Redesigning a minibinder for carboxyvinyl-carboxyphosphonate phosphorylmutase

The target is carboxyvinyl-carboxyphosphonate phosphorylmutase from Liquorilactobacillus vini.

Target sequence: MELSGEIAVAANAVEIRQAVQQNVAAIFISGRLLANRLIGQDDEGLLSLSEYAHFFRNMCLTTNVPLIADGQAGFGNPLNTYETAQELIRSGANYLVLNDQKYPSHSQIPNSPEDLVEFLGKIKACQDSLQATDCQIILKFDGIAIYGLNGLKKRFKLAQKLGIKNLLVSTLVKNSCSNYQIKCFLKLDFVSKMISR

Starting binder sequence: DEDEEDEEDMKEMMKFLKERVDELEENGSFDPELAKELQQLFKEFQKNPGDEEIQEKIFELFLQVLQLVQKQRSSSKSFFDEQ

Co-folded model of the target and the binder:
Amino acid sequence: MELSGEIAVAANAVEIRQAVQQNVAAIFISGRLLANRLIGQDDEGLLSLSEYAHFFRNMCLTTNVPLIADGQAGFGNPLNTYETAQELIRSGANYLVLNDQKYPSHSQIPNSPEDLVEFLGKIKACQDSLQATDCQIILKFDGIAIYGLNGLKKRFKLAQKLGIKNLLVSTLVKNSCSNYQIKCFLKLDFVSKMISR
Amino acid sequence: DEDEEDEEDMKEMMKFLKERVDELEENGSFDPELAKELQQLFKEFQKNPGDEEIQEKIFELFLQVLQLVQKQRSSSKSFFDEQ
């Protein structure tokens, strides 16, 4: 099933129920929001893969709407990323987000983009882990404040070469209450049309 | 259908753009030329959603607004950190 339409963000069953009422195509289970809900911290690096996967599995039981798992920065290096994808597939993920930050992502240290070669290694490990499954990768680009528009366009072209279909462009914003992410989900075919001209 | 998906992605980007420009205006980090450009592109898109030149302009504005929002918030609101 191709991901099309509005995508909501949630971190607990109440928020999922509200999102389902909005007739969304899928729901992203954000690691940052989950850390906030479970331990009062806007730091997804404080949750282990096992903690996240356990919660994610329970949330899959509450709805038939496709859920998008937050693979974060792969919970480590490319080998860790392979195992992260395996765990999240077993937990019921229809889609898996991999962000372009150094692990731990969205921690108390702001915007730390992963070295692009290392990120490529994580993407390839994730693709190998997901082969022969229906789960699709969403690449999440969180570093525009650091690598700018040209860096973002370079990452779009990388995704195109790797055959990734879905992108999430995001930024971390601090307000008076907490940190939060501003997210925009895009199809790579759309983005490719815009940048190749 | 690829054209229908493109139109949906454009609508998502326009919604994103409007919300972010409204937020910039509330924060006092306002660029009045950016707001005028957004309004003009929104009107042009509604009249001709399939125009590739309009779509490309909206996409470039989307990228600029993403960068602007990140820069504006990191530089102008740091009198204290909320915990």
């Amino acid at each position: 099933m191709e991901l099309s339409g509005e995508i909501a963000v949630a971190a607990n069953a109440v928020e999922i129920r509200q999102a389902v009422q909005q007739n969304v195509a899928a729901i992203f289970i954000s690691g940052r929001l989950l850390a906030n809900r479970l331990i009062g911290q806007d730091d997804e690096g404080l949750l282990s893969l096992s903690e996240y996967a356990h919660f994610f599995r329970n949330m899959c039981l509450t709805t038939n709407v496709p859920l998008i798992a937050d693979g974060q920065a792969g919970f480590g290096n490319p080998l860790n990323t392979y195992e992260t994808a395996q765990e999240l597939i077993r937990s019921g993920a229809n889609y898996l987000v991999l962000n372009d930050q150094k692990y731990p992502s969205h921690s108390q240290i702001p915007n730390s983009p992963e070295d692009l070669v290392e990120f490529l290694g994580k993407i390839k490990a994730c693709q190998d882990s997901l082969q022969a499954t229906d789960c699709q990768i969403i690449l999440k680009f969180d570093g525009i404040a650091i690598y700018g528009l040209n860096g973002l366009k370079k990452r779009f072209k990388l995704a195109q070469k790797l055959g990734i279909k879905n992108l999430l462009v995001s930024t971390l914003v601090k307000n008076s209450c907490s940190n939060y992410q501003i997210k925009c989900f895009l199809k790579l075919d759309f983005v490719s049309k815009m940048i190749s001209r | 259908d690829e054209d229908e998906e493109d139109e949906e992605d454009m609508k998502e980007m326009m919604k994103f753009l409007k919300e972010r420009v409204d937020e910039l205006e509330e924060n006092g980090s306002f660029d009045p030329e950016l707001a005028k450009e957004l309004q003009q592109l929104f009107k042009e898109f509604q009249k001709n959603p399939g125009d590739e030149e309009i779509q490309e302009k909206i996409f470039e504005l989307f990228l600029q607004v993403l960068q602007l929002v990140q820069k504006q918030r990191s530089s102008s609101k740091s009198f204290f950190d909320e915990q």

All the structures and effects on binding described here are computed predictions, not measurements.

The first mutant changes binder Glu52 to Gln in helix 3, where the glutamate only grazes target Arg197. Compared with the starting design, the change is computed to be unfavorable. The mutant cannot be placed reliably on the target, so its contacts offer no explanation, though a weaker attraction to the positive arginine is possible. The starting design remains the incumbent, meaning the best design so far and the one on which each mutant is built.

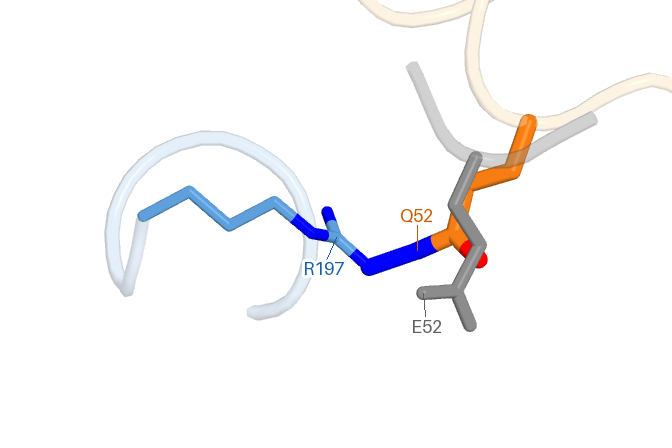
Binder Glu52 to Gln beside target Arg197, with the old side chain in gray, the new one in orange and the target in blue. Only one of the repeated predictions is pictured each time, with dashes for its possible hydrogen bonds; the text counts only contacts that most of the models share.

In binder helix 1, Glu23 to Ser replaces a residue that hydrogen bonds to target Tyr180. This change is computed to be favorable, and the mutant becomes the incumbent. The serine rests against target Val173, while elsewhere binder Phe62 gains contact with target Val169 and binder Glu56 loses its salt bridge to target Arg197. An uncharged side chain probably suits the nonpolar valine better than a carboxylate, which is costly to shield from water.

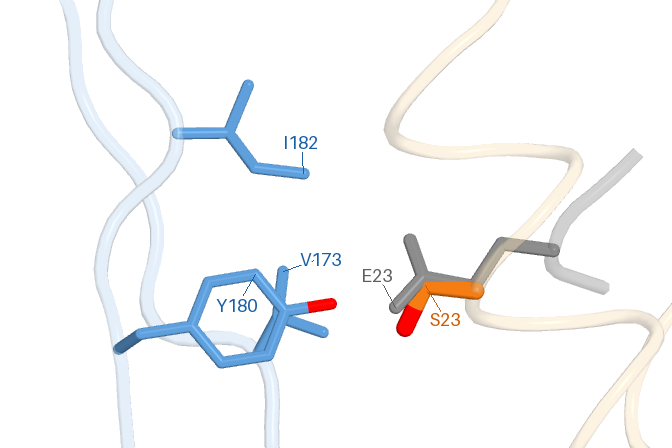
Binder Glu23 to Ser, with target Val173, Tyr180 and Ile182.

The next mutant combines Met13 to Leu in helix 1 with Gln67 to Leu in helix 3. The methionine lies against target Leu186 and Phe190, and the glutamine against target Leu149. The pair is computed to be favorable, and both changes carry forward. The binder shifts, leaving its Leu13 only brushing the methionine's former partners, while its Leu67 meets target Ile144 as well as Leu149. Binder Gln70 also gains a hydrogen bond to the backbone of target Phe141. Placing leucine against an aliphatic patch plausibly helps, but neither change is tested alone.

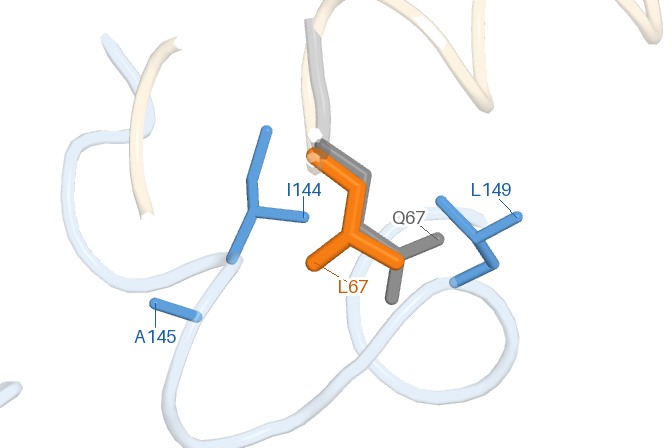
Binder Gln67 to Leu near target Ile144, Ala145 and Leu149, with the old binder overlaid on the new pose.

Phe59 to Tyr in helix 3 comes together with Phe79 to Val in the binder's tail. Phe59 sits among target Phe190, Val191, Met194 and Ile195, whereas Phe79 has no consistent partner. The result is computed to be strongly unfavorable, so the incumbent stays. No dependable bound arrangement emerges. Tyrosine may push a hydroxyl into a greasy site that cannot satisfy it, although the tail change could share the blame.

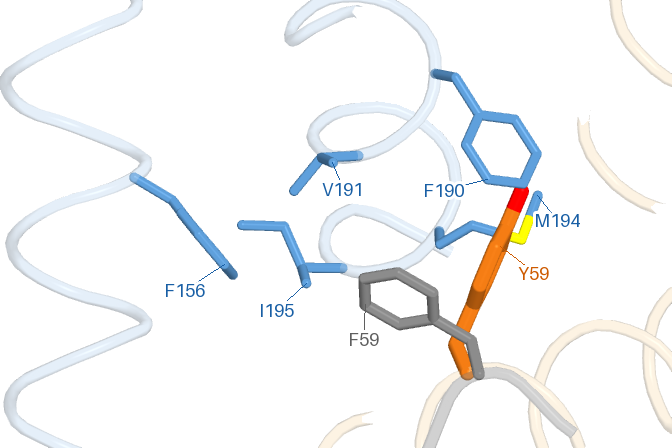
Binder Phe59 to Tyr, overlaid on the earlier pose, among target Phe156, Phe190, Val191, Met194 and Ile195.

Arg20 to Gln alters a binder residue in helix 1 that leans on target Thr171. The substitution is computed to be favorable and is kept. Glutamine preserves that contact and adds a hydrogen bond to the backbone of target Leu172. Binder Val69 now touches the same leucine, and binder Asp9 forms a salt bridge with target Lys187, though the one between binder Lys15 and target Glu6 is lost. The shorter, neutral side chain seems to have a suitable reach for the main chain of this target loop.

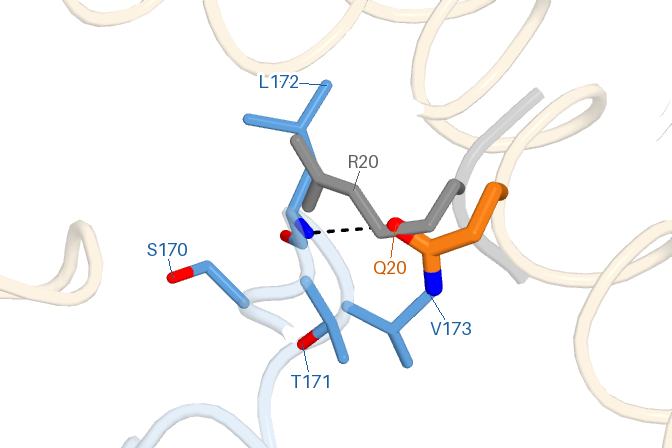
Binder Arg20 to Gln, with target Ser170, Thr171, Leu172 and Val173.

Another mutant pairs Glu60 to Trp in helix 3 with Gln83 to Tyr at the binder's C terminus. The glutamate makes a salt bridge with target Lys153, and the glutamine touches target Arg32. Together they are computed to be strongly unfavorable, and neither is kept. The tryptophan lies against target Lys153 and Ile195, the tyrosine meets target Asp42, and the binder moves, losing the backbone hydrogen bond made by its Gln20 and the salt bridge made by its Asp9. The added aromatic packing apparently fails to repay the lost polar interactions.

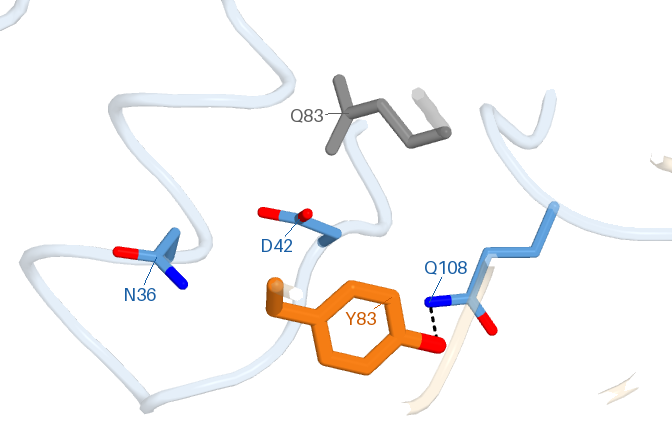
Binder Gln83 to Tyr near target Asn36, Asp42 and Gln108, with the old binder overlaid on the new pose.

Glu44 to Gln removes a charge from binder helix 2, at a position with no lasting target contact. The change is computed to be neutral, and the incumbent is retained. Glutamine also stays clear of the target, which probably explains the indifference, even though the salt bridge from binder Asp9 to target Lys187 drops out.

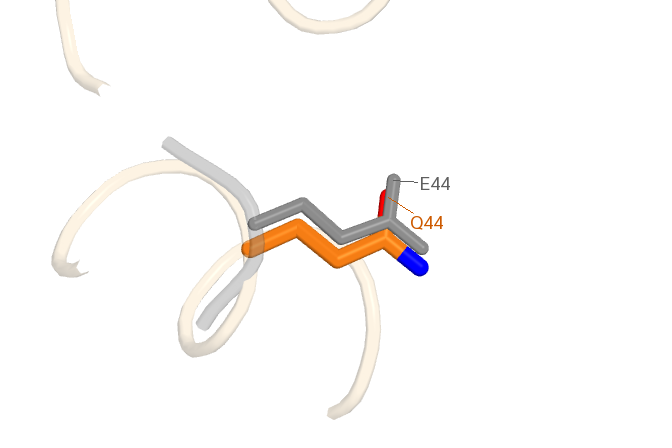
Binder Glu44 to Gln, with no target residue near enough to draw.

Phe16 to Met and Gln70 to Leu alter binder helices 1 and 3 at once. The phenylalanine covers target Val169, Thr171 and Cys184. The glutamine hydrogen bonds to the backbone of target Phe141 and Ile144 and also lies against Asp142. This mutant is computed to be strongly unfavorable and is discarded. Its position on the target is too uncertain to assign new contacts. A leucine side chain cannot make the glutamine's hydrogen bonds, which is a likely cause, but the loss of the aromatic ring may contribute.

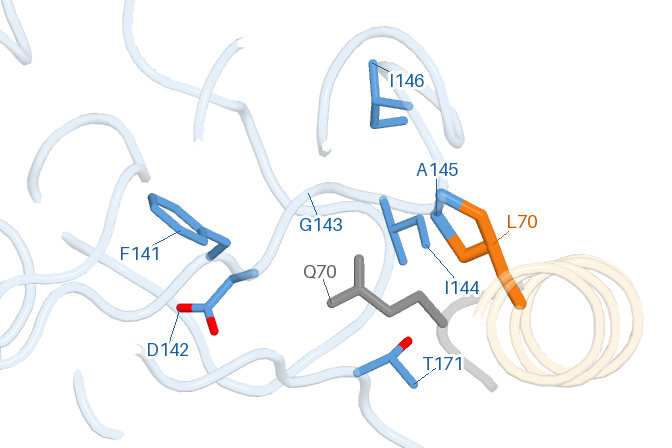
Binder Gln70 to Leu, with target Phe141 through Ile146 and Thr171.

In the binder's tail, Ser78 to Gln lengthens a residue that has no regular contact with the target. The effect is computed to be negligible, so serine stays. The glutamine finds no partner either, suggesting that this position contributes little.

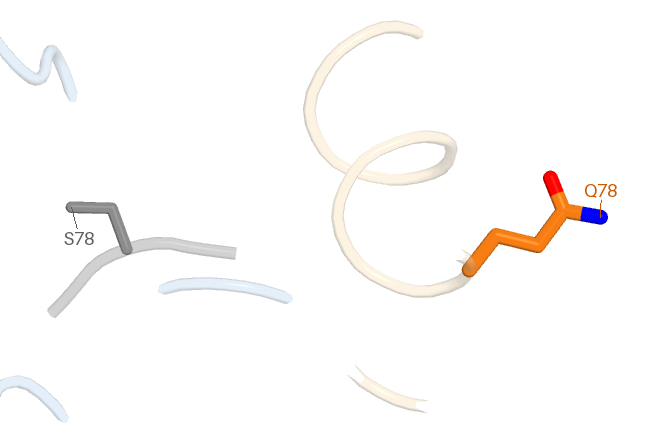
Binder Ser78 to Gln, with the old binder overlaid on the new pose and no target residue close enough to show.

Met10 to Tyr changes a binder residue in helix 1 that rests on target Phe190. It is computed to be unfavorable, and the incumbent holds. The tyrosine reaches target Met194 as well as Phe190, but the binder shifts. A rigid, bulky ring may disturb the seating of the helix, so touching more of the target need not mean fitting it better.

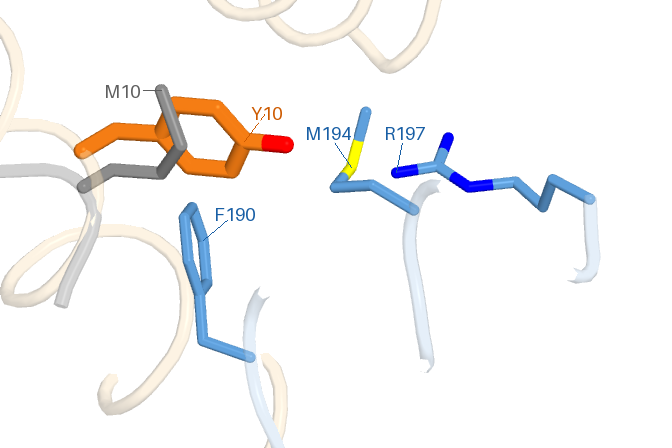
Binder Met10 to Tyr, with target Phe190, Met194 and Arg197.

Asp9 to Gln and Ser23 to Ile both fall in binder helix 1. The aspartate forms a salt bridge with target Lys187 and touches Phe190, while the serine now sits against target Leu172. The combination is computed to be favorable and becomes the incumbent. Binder Gln9 hydrogen bonds to the backbone of target Phe185 and Lys187 and contacts Leu186 and Phe190. Binder Ile23 spreads across target Leu172, Val173 and Lys174, and binder Glu26 gains a salt bridge to that lysine. An amide can both donate and accept hydrogen bonds, which likely suits the target strand, and isoleucine offers the loop more nonpolar surface. Their shares of the gain cannot be separated.

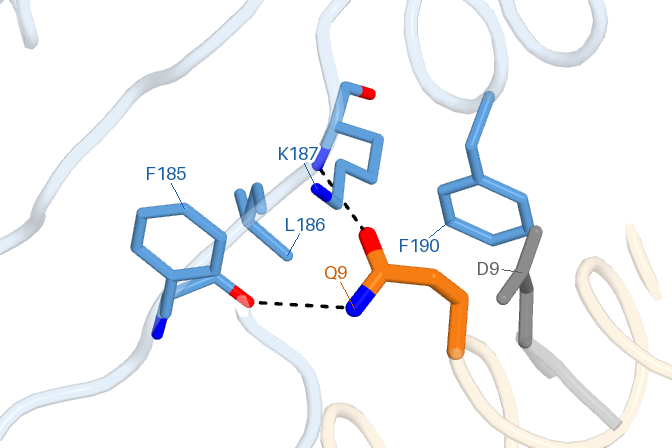
Binder Asp9 to Gln, with target Phe185, Leu186, Lys187 and Phe190.

Binder Phe16 to Leu removes the ring that lies over target Val169, Thr171 and Cys184. This is computed to be about neutral and is not adopted. Leucine holds on to the threonine and cysteine but not the valine. Binder Gln70 gains a hydrogen bond to the backbone of target Ser170, while binder Gln9 loses its bond to target Phe185. A smaller hydrophobic side chain appears adequate here.

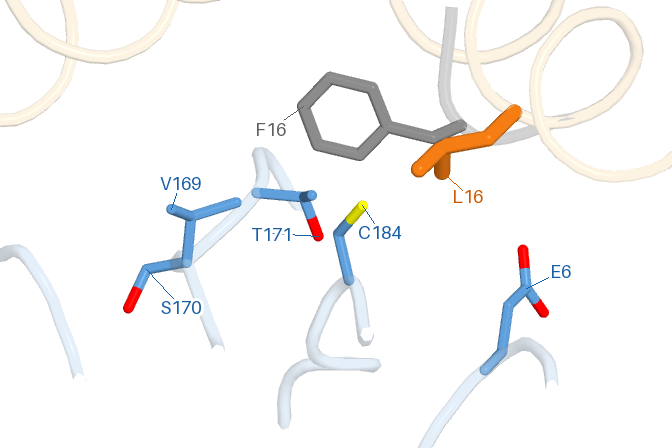
Binder Phe16 to Leu, with target Glu6, Val169, Ser170, Thr171 and Cys184.

Phe16 to Leu then returns alongside Met10 to Leu, so the binder's contact with target Phe190 is altered along with the ring's site at target Val169, Thr171 and Cys184. The pair is computed to make little difference, and the incumbent stands. Binder Leu10 still meets the phenylalanine, and Leu16 behaves as before, although the binder shifts and its Gln9 loses its backbone hydrogen bonds. Position 10 seems to accept an aliphatic residue near methionine's size more readily than tyrosine.

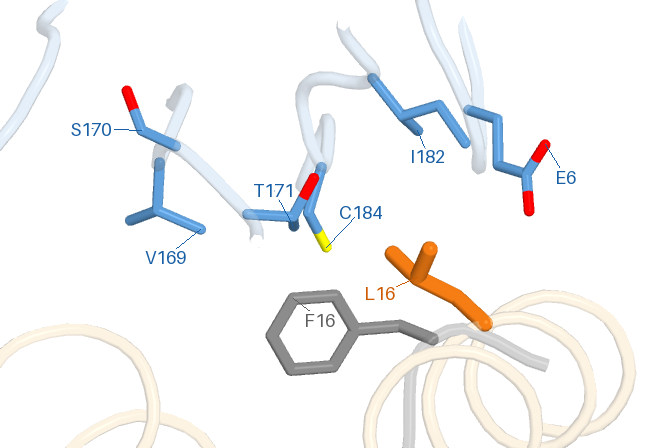
Binder Phe16 to Leu in the double mutant, with target residues including Val169, Thr171, Ile182 and Cys184.

In binder helix 3, Leu66 to Phe accompanies Gln72 to Leu. The original leucine nestles against target Ile144 and Val169, and the glutamine against target Leu172. These changes are computed to be unfavorable and are dropped. Binder Phe66 keeps the old partners and adds target Leu152, but binder Leu72 hardly reaches the target. Binder Leu63 and Leu67 both lose target Leu149, and binder Gln70 loses its bond to target Phe141. The larger ring may prop the helix away from its neighbors, though the change at position 72 could also matter.

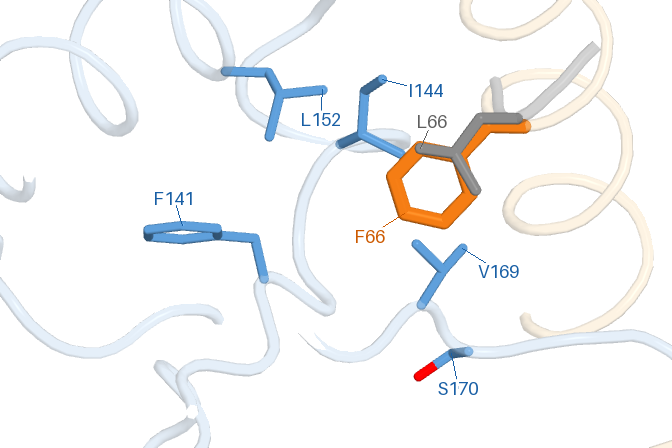
Binder Leu66 to Phe, with target Phe141, Ile144, Leu152, Val169 and Ser170.

Leu67 to Val and Gln70 to Ile lie on the same binder helix. The leucine contacts target Ile144 and Leu149, and the glutamine hydrogen bonds to the backbone of target Phe141, Gly143 and Ile144. Computed to be strongly unfavorable, this mutant leaves the incumbent in place. The valine retains only target Leu149, and the isoleucine touches target Ile144, Ala145 and Thr171 without hydrogen bonding. The binder moves, and its Gln20 loses its bond to target Leu172. Both mutants that make position 70 nonpolar fare badly, which points to a need for the amide, although each carries a second change.

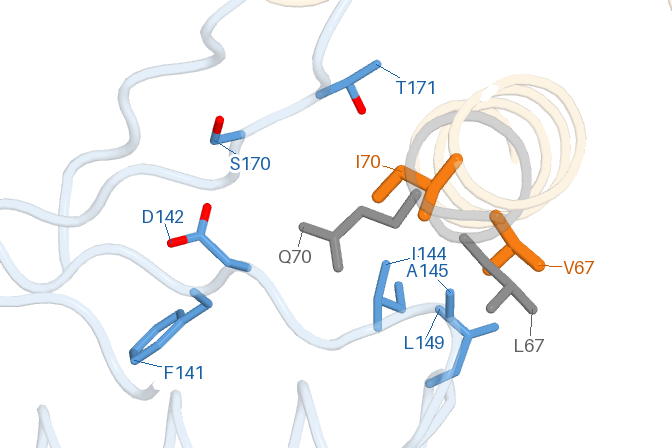
Binder Leu67 to Val and Gln70 to Ile, with target residues including Phe141, Ile144, Ala145, Leu149 and Thr171.

Phe79 to Tyr adds a hydroxyl in the binder's tail, where the phenylalanine now touches target Arg32 and Asp42 and hydrogen bonds to the aspartate through its own backbone. The change is computed to be neutral and is not carried forward. The tyrosine keeps no stable hold on the target, so these tail contacts are probably worth little.

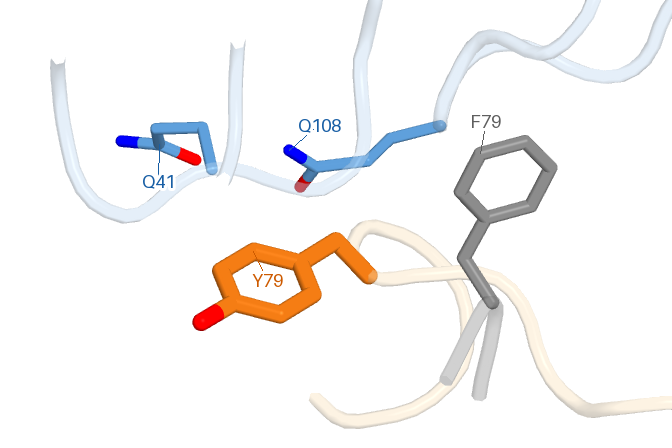
Binder Phe79 to Tyr near target Gln41 and Gln108, with the old binder overlaid on the new pose.

The best design overall carries Asp9 to Gln, Met13 to Leu, Arg20 to Gln, Glu23 to Ile (by way of Ser) and Gln67 to Leu. Relative to the start it is computed to be strongly favorable, and its interface is predicted with confidence.

Final binder sequence: DEDEEDEEQMKELMKFLKEQVDILEENGSFDPELAKELQQLFKEFQKNPGDEEIQEKIFELFLQVLLLVQKQRSSSKSFFDEQ

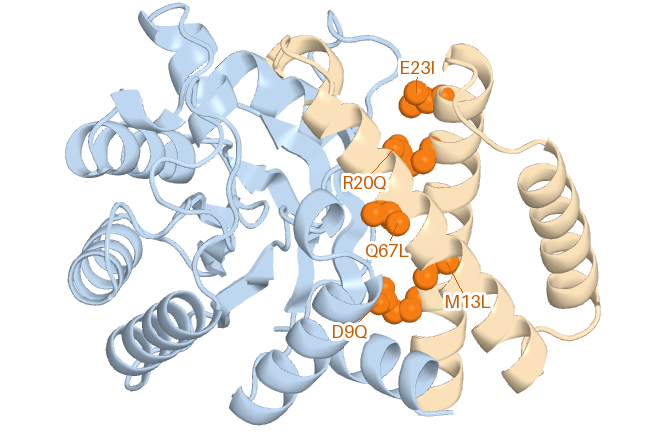
The whole final complex, with the target in pale blue, the binder in pale orange and the side chains that differ from the start as orange spheres.

Against this target, the predictions favor a binder whose helices 1 and 3 combine nonpolar packing with hydrogen bonds to the target's backbone. Glutamine supplies those bonds at binder position 70, facing the target loop around Phe141, at position 20, facing target Leu172, and at position 9, facing the target strand from Phe185 to Lys187. Only the benefit of Gln20 is isolated, and the bonds from Gln9 can be lost at little predicted cost.

For packing, the predictions favor binder Phe59 against the target helix from Phe190 to Ile195, binder Leu63, Leu66 and Leu67 on the patch formed by target Ile144, Leu149 and Val169, and an uncharged residue such as isoleucine at binder position 23. Leucine is tolerated at binder positions 10 and 16. Salt bridges from binder Glu60 to target Lys153 and from binder Glu26 to target Lys174 accompany this core, while conservative changes at binder positions 44, 78 and 79 offer little. The predictions argue against tyrosine at position 10 and glutamine at 52. On the weaker evidence of paired changes, they also discourage a nonpolar residue at 70, a hydroxyl on the ring at 59, and large aromatics at 60 or 66.